Mutations in a minibinder against an Actinomycetota DUF3263 domain-containing protein

The binder covers a mostly helical surface of its target, a DUF3263 domain-containing protein from Actinomycetota. This surface includes an arginine-rich stretch and a run of aliphatic side chains near the C-terminus. All structures and outcomes here are computed predictions, and none has been measured in the laboratory.

Target sequence, possibly one domain of the protein: MELSKHDLAILELERSLWTEAGSKEAAIVSQLGLTVTRYYELLNVLIDRPDAERYDPMVVRRLRRIREQRRQSRQDILARASEELSQ

Starting 90-residue minibinder: SNEEDVDLDALTPEESEALLKRISKRIEELIDKYAKGGGLAGLSDEEIEEFKNLLKALGRWADKHPDDPKNTEKVEQRLVEFIKLGEKNQ

Structure prediction before any mutation:
């Protein structure tokens, strides 16, 4: 299966540096015509695809690592909060 | 509660967003009550158990919705503040 035009645009947008609050979200809407929610739905599926990894392994692997770090951070927060409630 | 045991795969997107909002709002209310009441003494045993169940529901929700990194960001930040309050009371 080949990467679509939207798939390529998503990966290219993720390669950009976004330092101003809200600038990435505005670019998603203006350049891709997607809601922010739909963009991230597509992104999460895309970065698990082998063809996306072949196309841009550095971006895809970085995004997977960020996703896992966020999951782990959340699990740590939830565990620590639960421990406080059990004092 | 029974709401925290809801089948997440059966929800519409609107129902799923509403569930997150209910979970988050209640967690924030309990954190505020904890802070105002000087820690765990500010919560009843029932509220403590409810809080634990809401944490489980939030975790289940977030595992099913990894899409938008900001969906749970606010309530997670509030939980970090809660944890820090607990550490100061130790």
């Amino acid at each position: 299966m080949e990467l679509s035009k939207h798939d390529l645009a998503i990966l290219e947008l993720e390669r950009s540096l976004w330092t101003e609050a809200g600038s990435k979200e505005a670019a998603i809407v203006s350049q891709l015509g997607l809601t922010v929610t739909r963009y991230y739905e597509l992104l999460n599926v895309l970065i698990d695809r082998p063809d996306a990894e072949r196309y841009d392994p550095m971006v895809v692997r970085r995004l997977r690592r960020i996703r896992e770090q966020r999951r782990q951070s959340r699990q740590d927060i939830l565990a620590r909060a639960s421990e406080e409630l059990s004092q | 509660s029974n709401e925290e045991d809801v089948d997440l795969d059966a929800l519409t997107p609107e129902e799923s967003e509403a569930l997150l909002k209910r979970i988050s709002k209640r967690i924030e209310e309990l954190i505020d009550k904890y802070a105002k009441g000087g820690g765990l003494a500010g919560l009843s045993d029932e509220e403590i158990e409810e809080f634990k169940n809401l944490l489980k529901a939030l975790g289940r929700w977030a595992d099913k919705h990894p899409d938008d990194p900001k969906n749970t960001e606010k309530v997670e930040q509030r939980l970090v503040e809660f944890i820090k309050l607990g550490e100061k009371n130790q």

Initially, hydrophobic residues of binder helices 2 and 3 lie against target I77, L78, A81 and L85, while the loop between these helices meets target Y40 and R70. Each mutant is made from, and compared with, the current lead, meaning the best design so far. Residues belong to the binder unless identified as the target's.

The P13D/D67L mutant is a better predicted binder than the starting design and becomes the current lead. Loop residue D67 touches only target Y40, whereas leucine reaches target L43, N44 and R67 and hydrogen-bonds through its backbone to target R70. In helix 1, D13 gains a hydrogen bond to target T35, although it sits near the like-charged target E41. Burial of the leucine plausibly helps, but either mutation could be responsible.

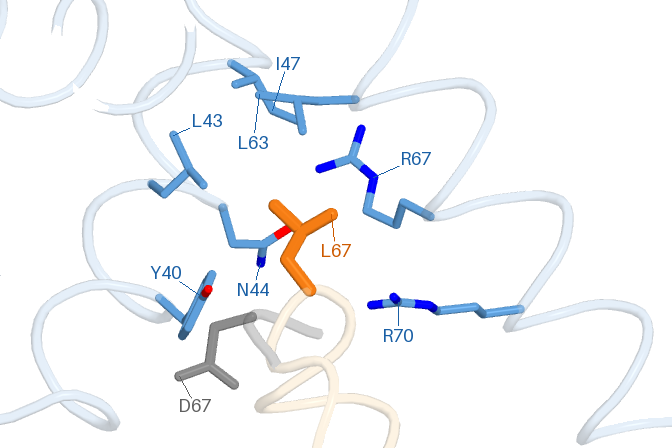
D67L near target L43, N44, R67 and R70, with the old binder laid onto the new pose (old side chain gray, new orange, target residues blue). In every panel, a dashed line is a polar contact in that particular model; the description keeps to bonds found in a majority of the models.

With L40A, L55E, P66G and V80E, computed binding goes down sharply. The mutant cannot be placed reliably on the target, so its contacts are unknown. In the current lead, L55 and V80 cover target L78, A81 and I77, a nonpolar surface where charged glutamates may be costly.

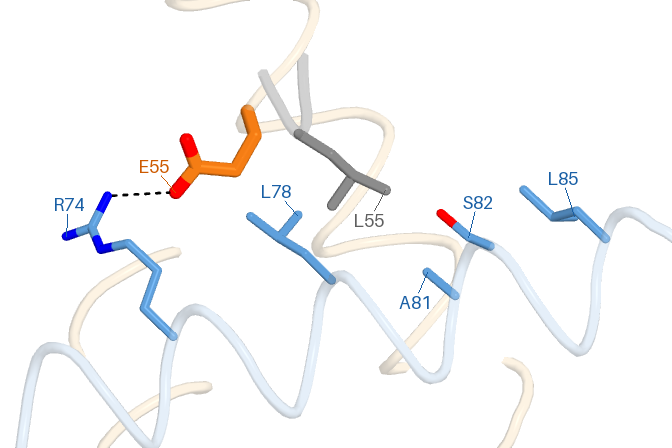
L55E, shown with target L78, A81 and S82.

Combining A10E, L40K, L67P and K74P is predicted to impair binding. P67 loses target L43 and the backbone hydrogen bond to target R70, a plausible cause given proline's short, constrained ring. K40 adds hydrogen bonds to the backbone of target L85 and Q87. Positions 10 and 74 make no lasting contact, though proline could disturb helix 3.

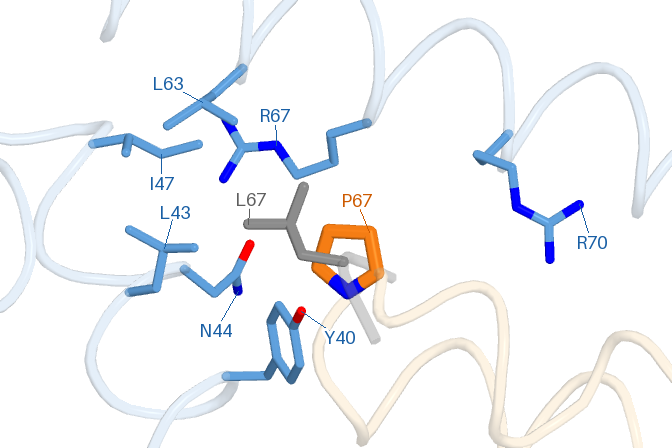
L67P beside target L43, N44, R67 and R70.

Predicted affinity is lower for D5E/L55I/L67P/E87A. P67 now retains only target N44, I55 loses target S82, and A87 gives up the salt bridge from helix 3 to target R80. Y34 also separates from target E84, while position 5 stays off the interface. Any of these losses could contribute.

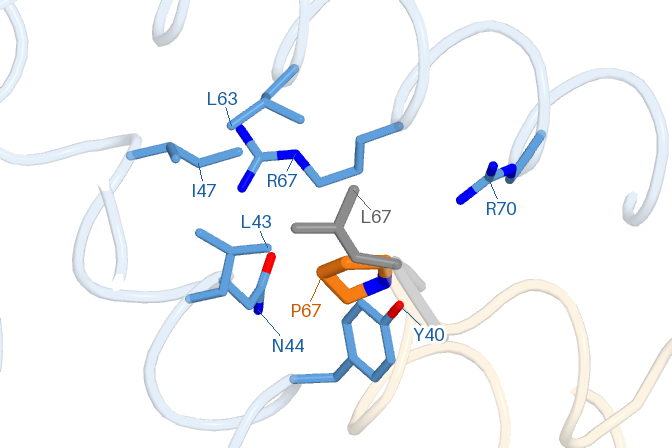
L67P among target Y40, L43, N44 and R67.

P66V with K74E is predicted to be advantageous, and both join the current lead. Valine keeps the loop against target R67 and exchanges target N44 for R70, to which its backbone hydrogen-bonds. Nearby, D63 gains a salt bridge to target R71. Removing proline may let the loop settle closer to these arginines, although an indirect effect of E74, which has no steady contact, remains possible.

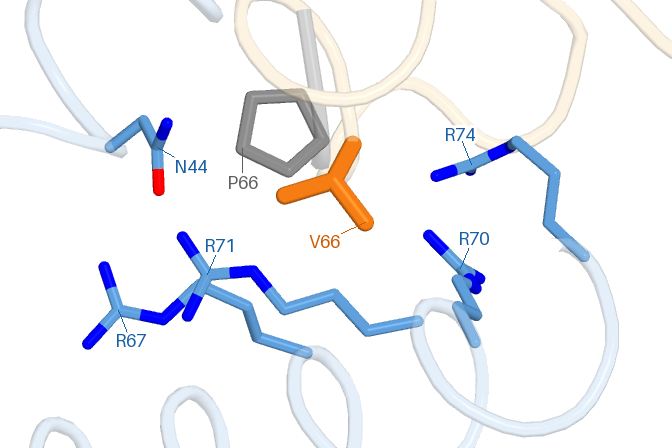
P66V alongside target R67, R70 and R71.

The D13F/L55Y mutant is a much poorer predicted binder. F13 rests against target T37 but cannot make aspartate's hydrogen bond to target T35. In helix 2, Y55 hydrogen-bonds to target S82 and reaches L85, yet leaves target A81, and K52 loses its hold on target S86. The larger ring may fit poorly between the helices.

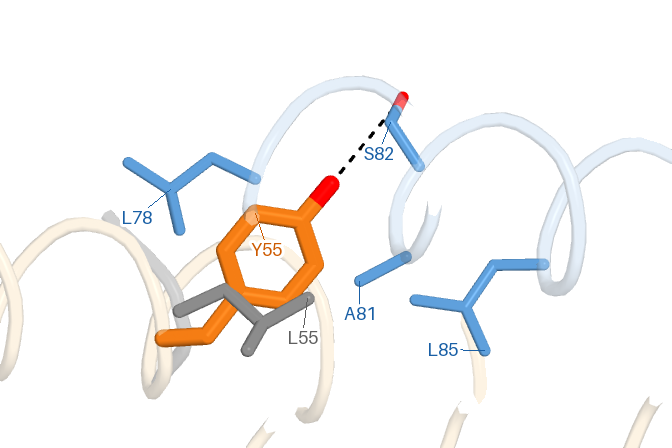
L55Y facing target A81, S82 and L85.

L55N together with H65Y is predicted to be tolerated, leaving binding about the same, and neither is carried forward. N55 shifts from target A81 and S82 to L78. Y65 touches target T37 and E41 without histidine's hydrogen bond, while K64 gains a salt bridge to target E41. Either leucine is dispensable at position 55 or the other changes offset its loss.

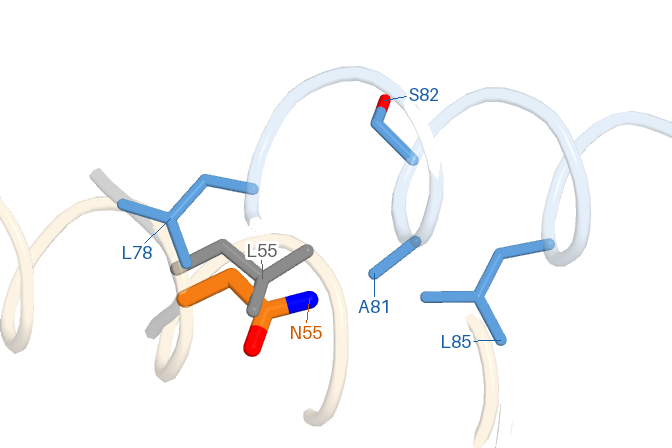
L55N with target L78, A81 and S82.

For V66G/L67P/D68F/E87A, predicted affinity is far lower. F68 takes over much of the patch that L67 covers in the current lead, including target L43, I47 and L63. However, positions 66 and 67 lose their backbone hydrogen bonds to target R70, and salt bridges to target E25, R71 and R80 disappear. Covering the hydrophobic patch is apparently not sufficient.

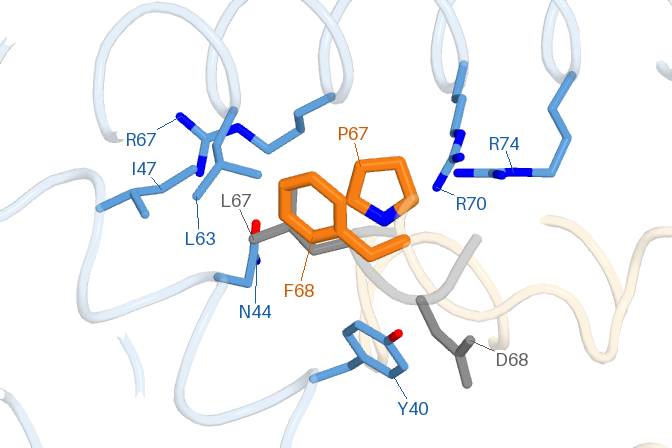
L67P and D68F near target Y40, I47, L63 and R70, with the old binder laid onto the new pose.

The set D13E, L55A, A62R and D63P is predicted to be severely damaging. R62 brings a positive charge close to target R71 just as P63 removes the salt bridge to it, and proline may also distort helix 2. E13 loses target T35, and the small A55 only grazes target L78. New backbone hydrogen bonds to target R74 and Q75 do not appear to compensate.

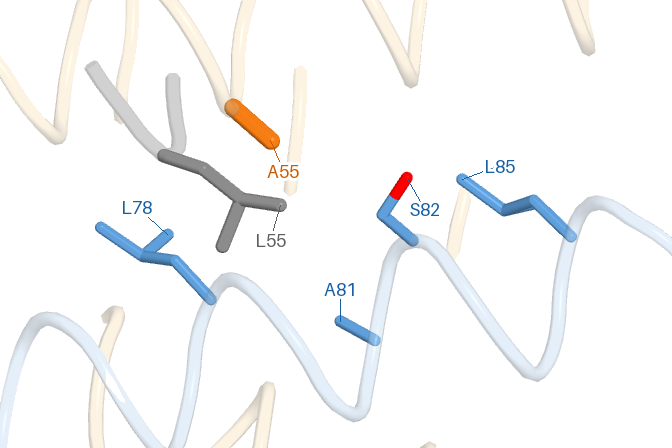
L55A opposite target L78, A81 and S82.

Y34Q, L40R, L55I and L67V together send computed binding steeply down. Q34 loses tyrosine's hydrogen bond and packing with target E84, and R40 holds target Q87 but leaves L85. The shorter V67 no longer reaches target I47 or L63 and lacks the backbone bond to target R70. Since I55 keeps leucine's partners, the other mutations seem likelier causes.

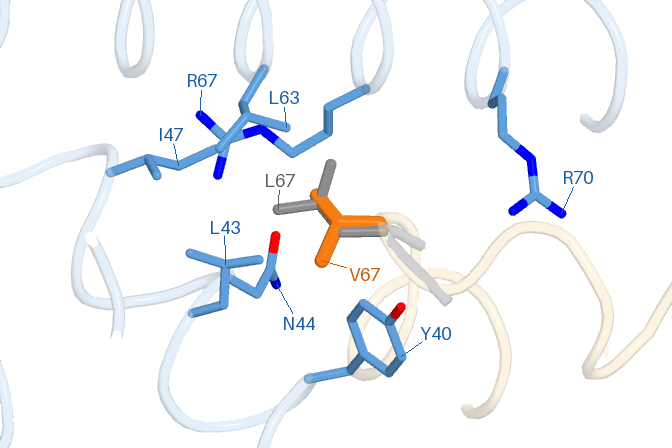
L67V beside target L43, I47, L63 and R70.

With L19Y, L40K, N53R and K64R, computed binding goes up, and this mutant becomes the current lead. R64 turns a simple contact with target E41 into a salt bridge. K40 still lies along target L85 and Q87 and adds a hydrogen bond to the backbone of the former, a role suited to lysine's long chain and polar tip. Y19 and R53 make no steady contact. Both gains may help, and L40K's presence here suggests that its earlier companions caused the setback in that mutant.

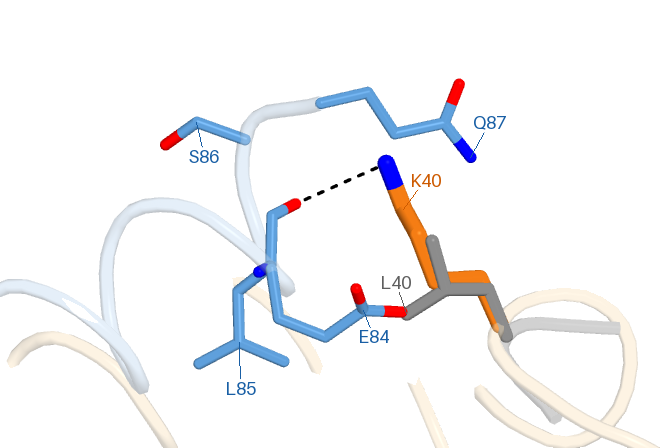
L40K next to target E84, L85, S86 and Q87.

Y34S/K40G/L67M/L79I gives a poorer predicted binder. Methionine reproduces the contacts of L67, which points to the other mutations. S34 and G40 lose their hydrogen bonds to target E84 and L85, respectively, and I79 only skims target I77. The grip on the target's C-terminal end probably loosens.

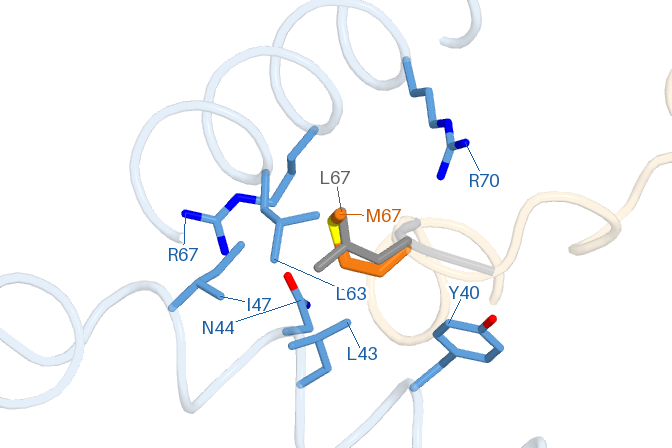
L67M among target Y40, L43, I47 and L63.

Introducing K52S, L55M, A62W and P69Y is predicted to impair binding greatly. The short S52 loses the hydrogen bond to target S86, and Y69 contacts target R70 in place of Y40. Helix 1 also rearranges its hydrogen bonds around target T35 and T37. M55 and W62 both pick up target L78, but this wider nonpolar contact does not rescue the mutant.

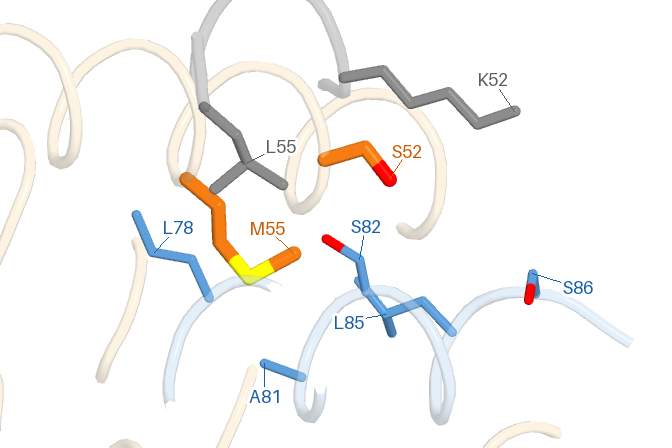
L55M and K52S with target L78, S82, L85 and S86.

Predicted affinity is much lower with V66D and D68Y. D66 keeps the backbone bond to target R70 and forms salt bridges to target R71 and R74, while Y68 adds target V36. Meanwhile, D63 loses its own bridge to target R71, and L67 loses target N44. The contacts do not readily explain so large a drop.

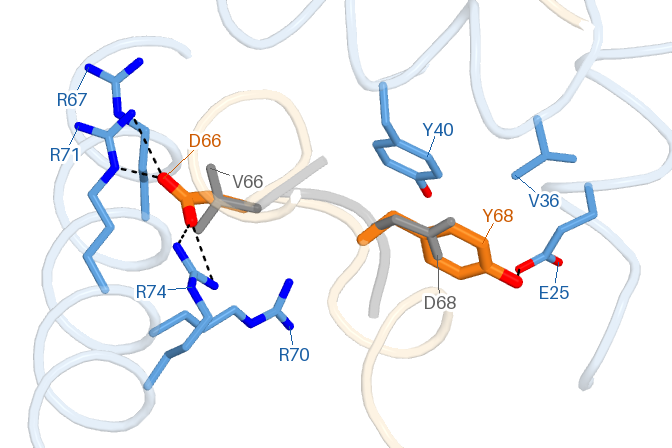
V66D and D68Y near target V36, Y40, R71 and R74.

The D13E/L55H pair is predicted to be highly damaging. The longer E13 trades the hydrogen bond to target T35 for a salt bridge to target R38. H55 moves from target A81 and S82 to L78, and packing against target E84 and S86 thins. N55 makes a similar shift in a tolerated mutant, so that shift alone is an unlikely explanation.

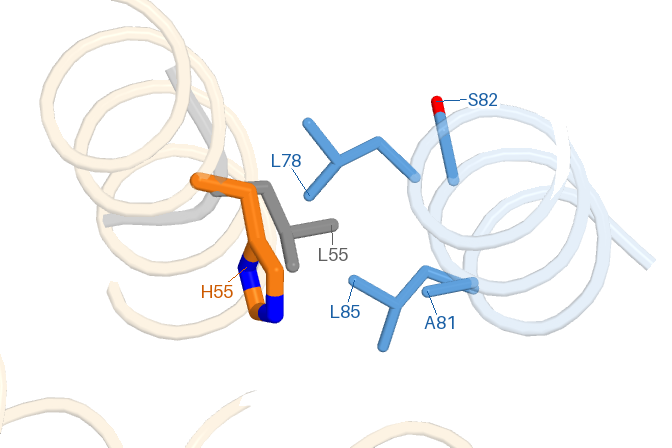
L55H facing target L78, A81 and S82.

Computed binding goes far down for L55V/R64F/P69H/L79V. F64 still touches target E41 but has no charge to pair with it. V55 contacts only target L78, H69 exchanges target Y40 for R70, and L67 slips from target I47, while V79 retains target I77. The missing salt bridge and altered loop are plausible contributors.

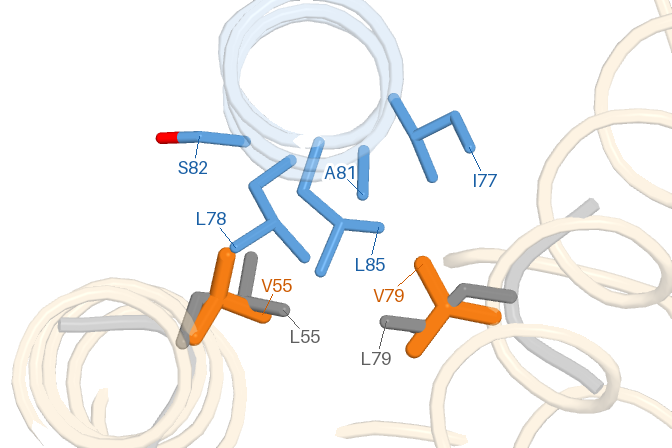
L55V and L79V alongside target I77, L78 and A81.

The K40N/P69W mutant is a poorer predicted binder. N40 hydrogen-bonds to the backbone of target E84, L85 and Q87, but packing against target Q87 is lost, as is that of Y34 and K52 against target E84 and S86. Like tyrosine and histidine at this position, W69 leaves target Y40 for R70, suggesting that aromatic rings suit this loop less well than proline.

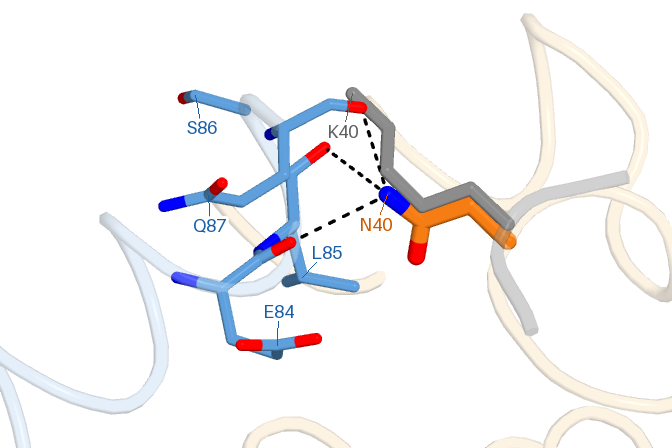
K40N next to target E84, L85 and Q87.

Together, L55H, V66A, D68E and I83A are predicted to impair binding severely. A83 loses target I77 and A81, and A66 keeps its backbone bond to target R70 without packing against it. K52 also releases target S86. H55 retains leucine's partners and E68 gains a hydrogen bond to target T37, so lost hydrophobic bulk at positions 66 and 83 is a reasonable, though unproven, cause.

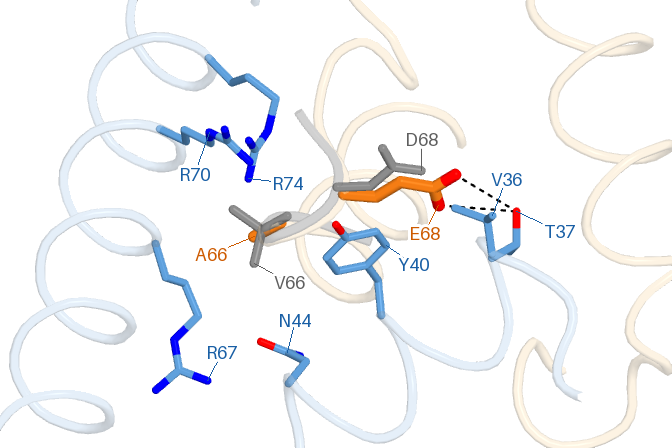
V66A and D68E near target T37, Y40, R67 and R70.

The best design overall carries P13D, L19Y, L40K, N53R, K64R, P66V, D67L and K74E. Its predicted affinity is far higher than that of the starting design, and its interface is modelled with confidence.

Final sequence: SNEEDVDLDALTDEESEAYLKRISKRIEELIDKYAKGGGKAGLSDEEIEEFKRLLKALGRWADRHVLDPKNTEEVEQRLVEFIKLGEKNQ

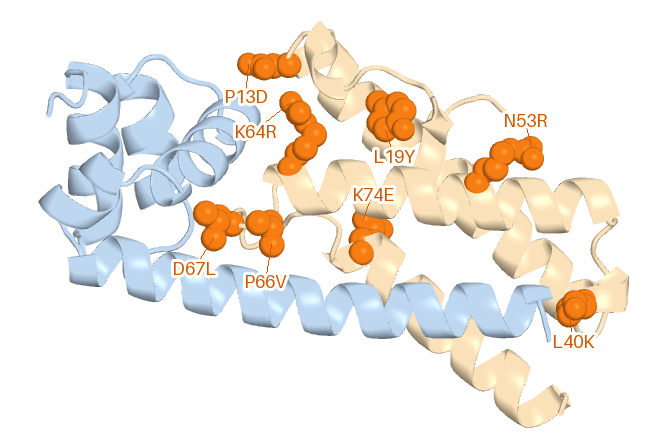
The whole final complex, with the target pale blue, the binder pale orange and side chains that differ from the start as orange spheres.

Against this target, the predictions favor a loop that combines hydrophobic contact with backbone hydrogen bonding. Leucine at 67 covers target Y40, L43, I47 and L63, valine at 66 lies against target R67 and R70, and both backbones bond to target R70. D68 and P69 rest on target Y40. Further along, the nonpolar I48, F51, L55, L79, V80, F82 and I83 cover the strip formed by target I77, A81 and L85.

Around these patches, the favored design places acids at 63, 76 and 87 opposite target R71, R74 and R80, and arginine at 64 opposite target E41. D13 hydrogen-bonds to target T35, while Y34, K40 and K52 both pack against and hydrogen-bond to the target's C-terminal end.

The predictions disfavor mutants with proline or valine at 67, aromatic residues at 69, very small side chains at 34, 40, 52, 66 or 83, or no charge at 63, 64 or 87. No replacement of L55 appears in an improved mutant, although asparagine appears in a tolerated one. Because every mutant combines mutations, these preferences are inferences from combinations, and none is established for a single residue.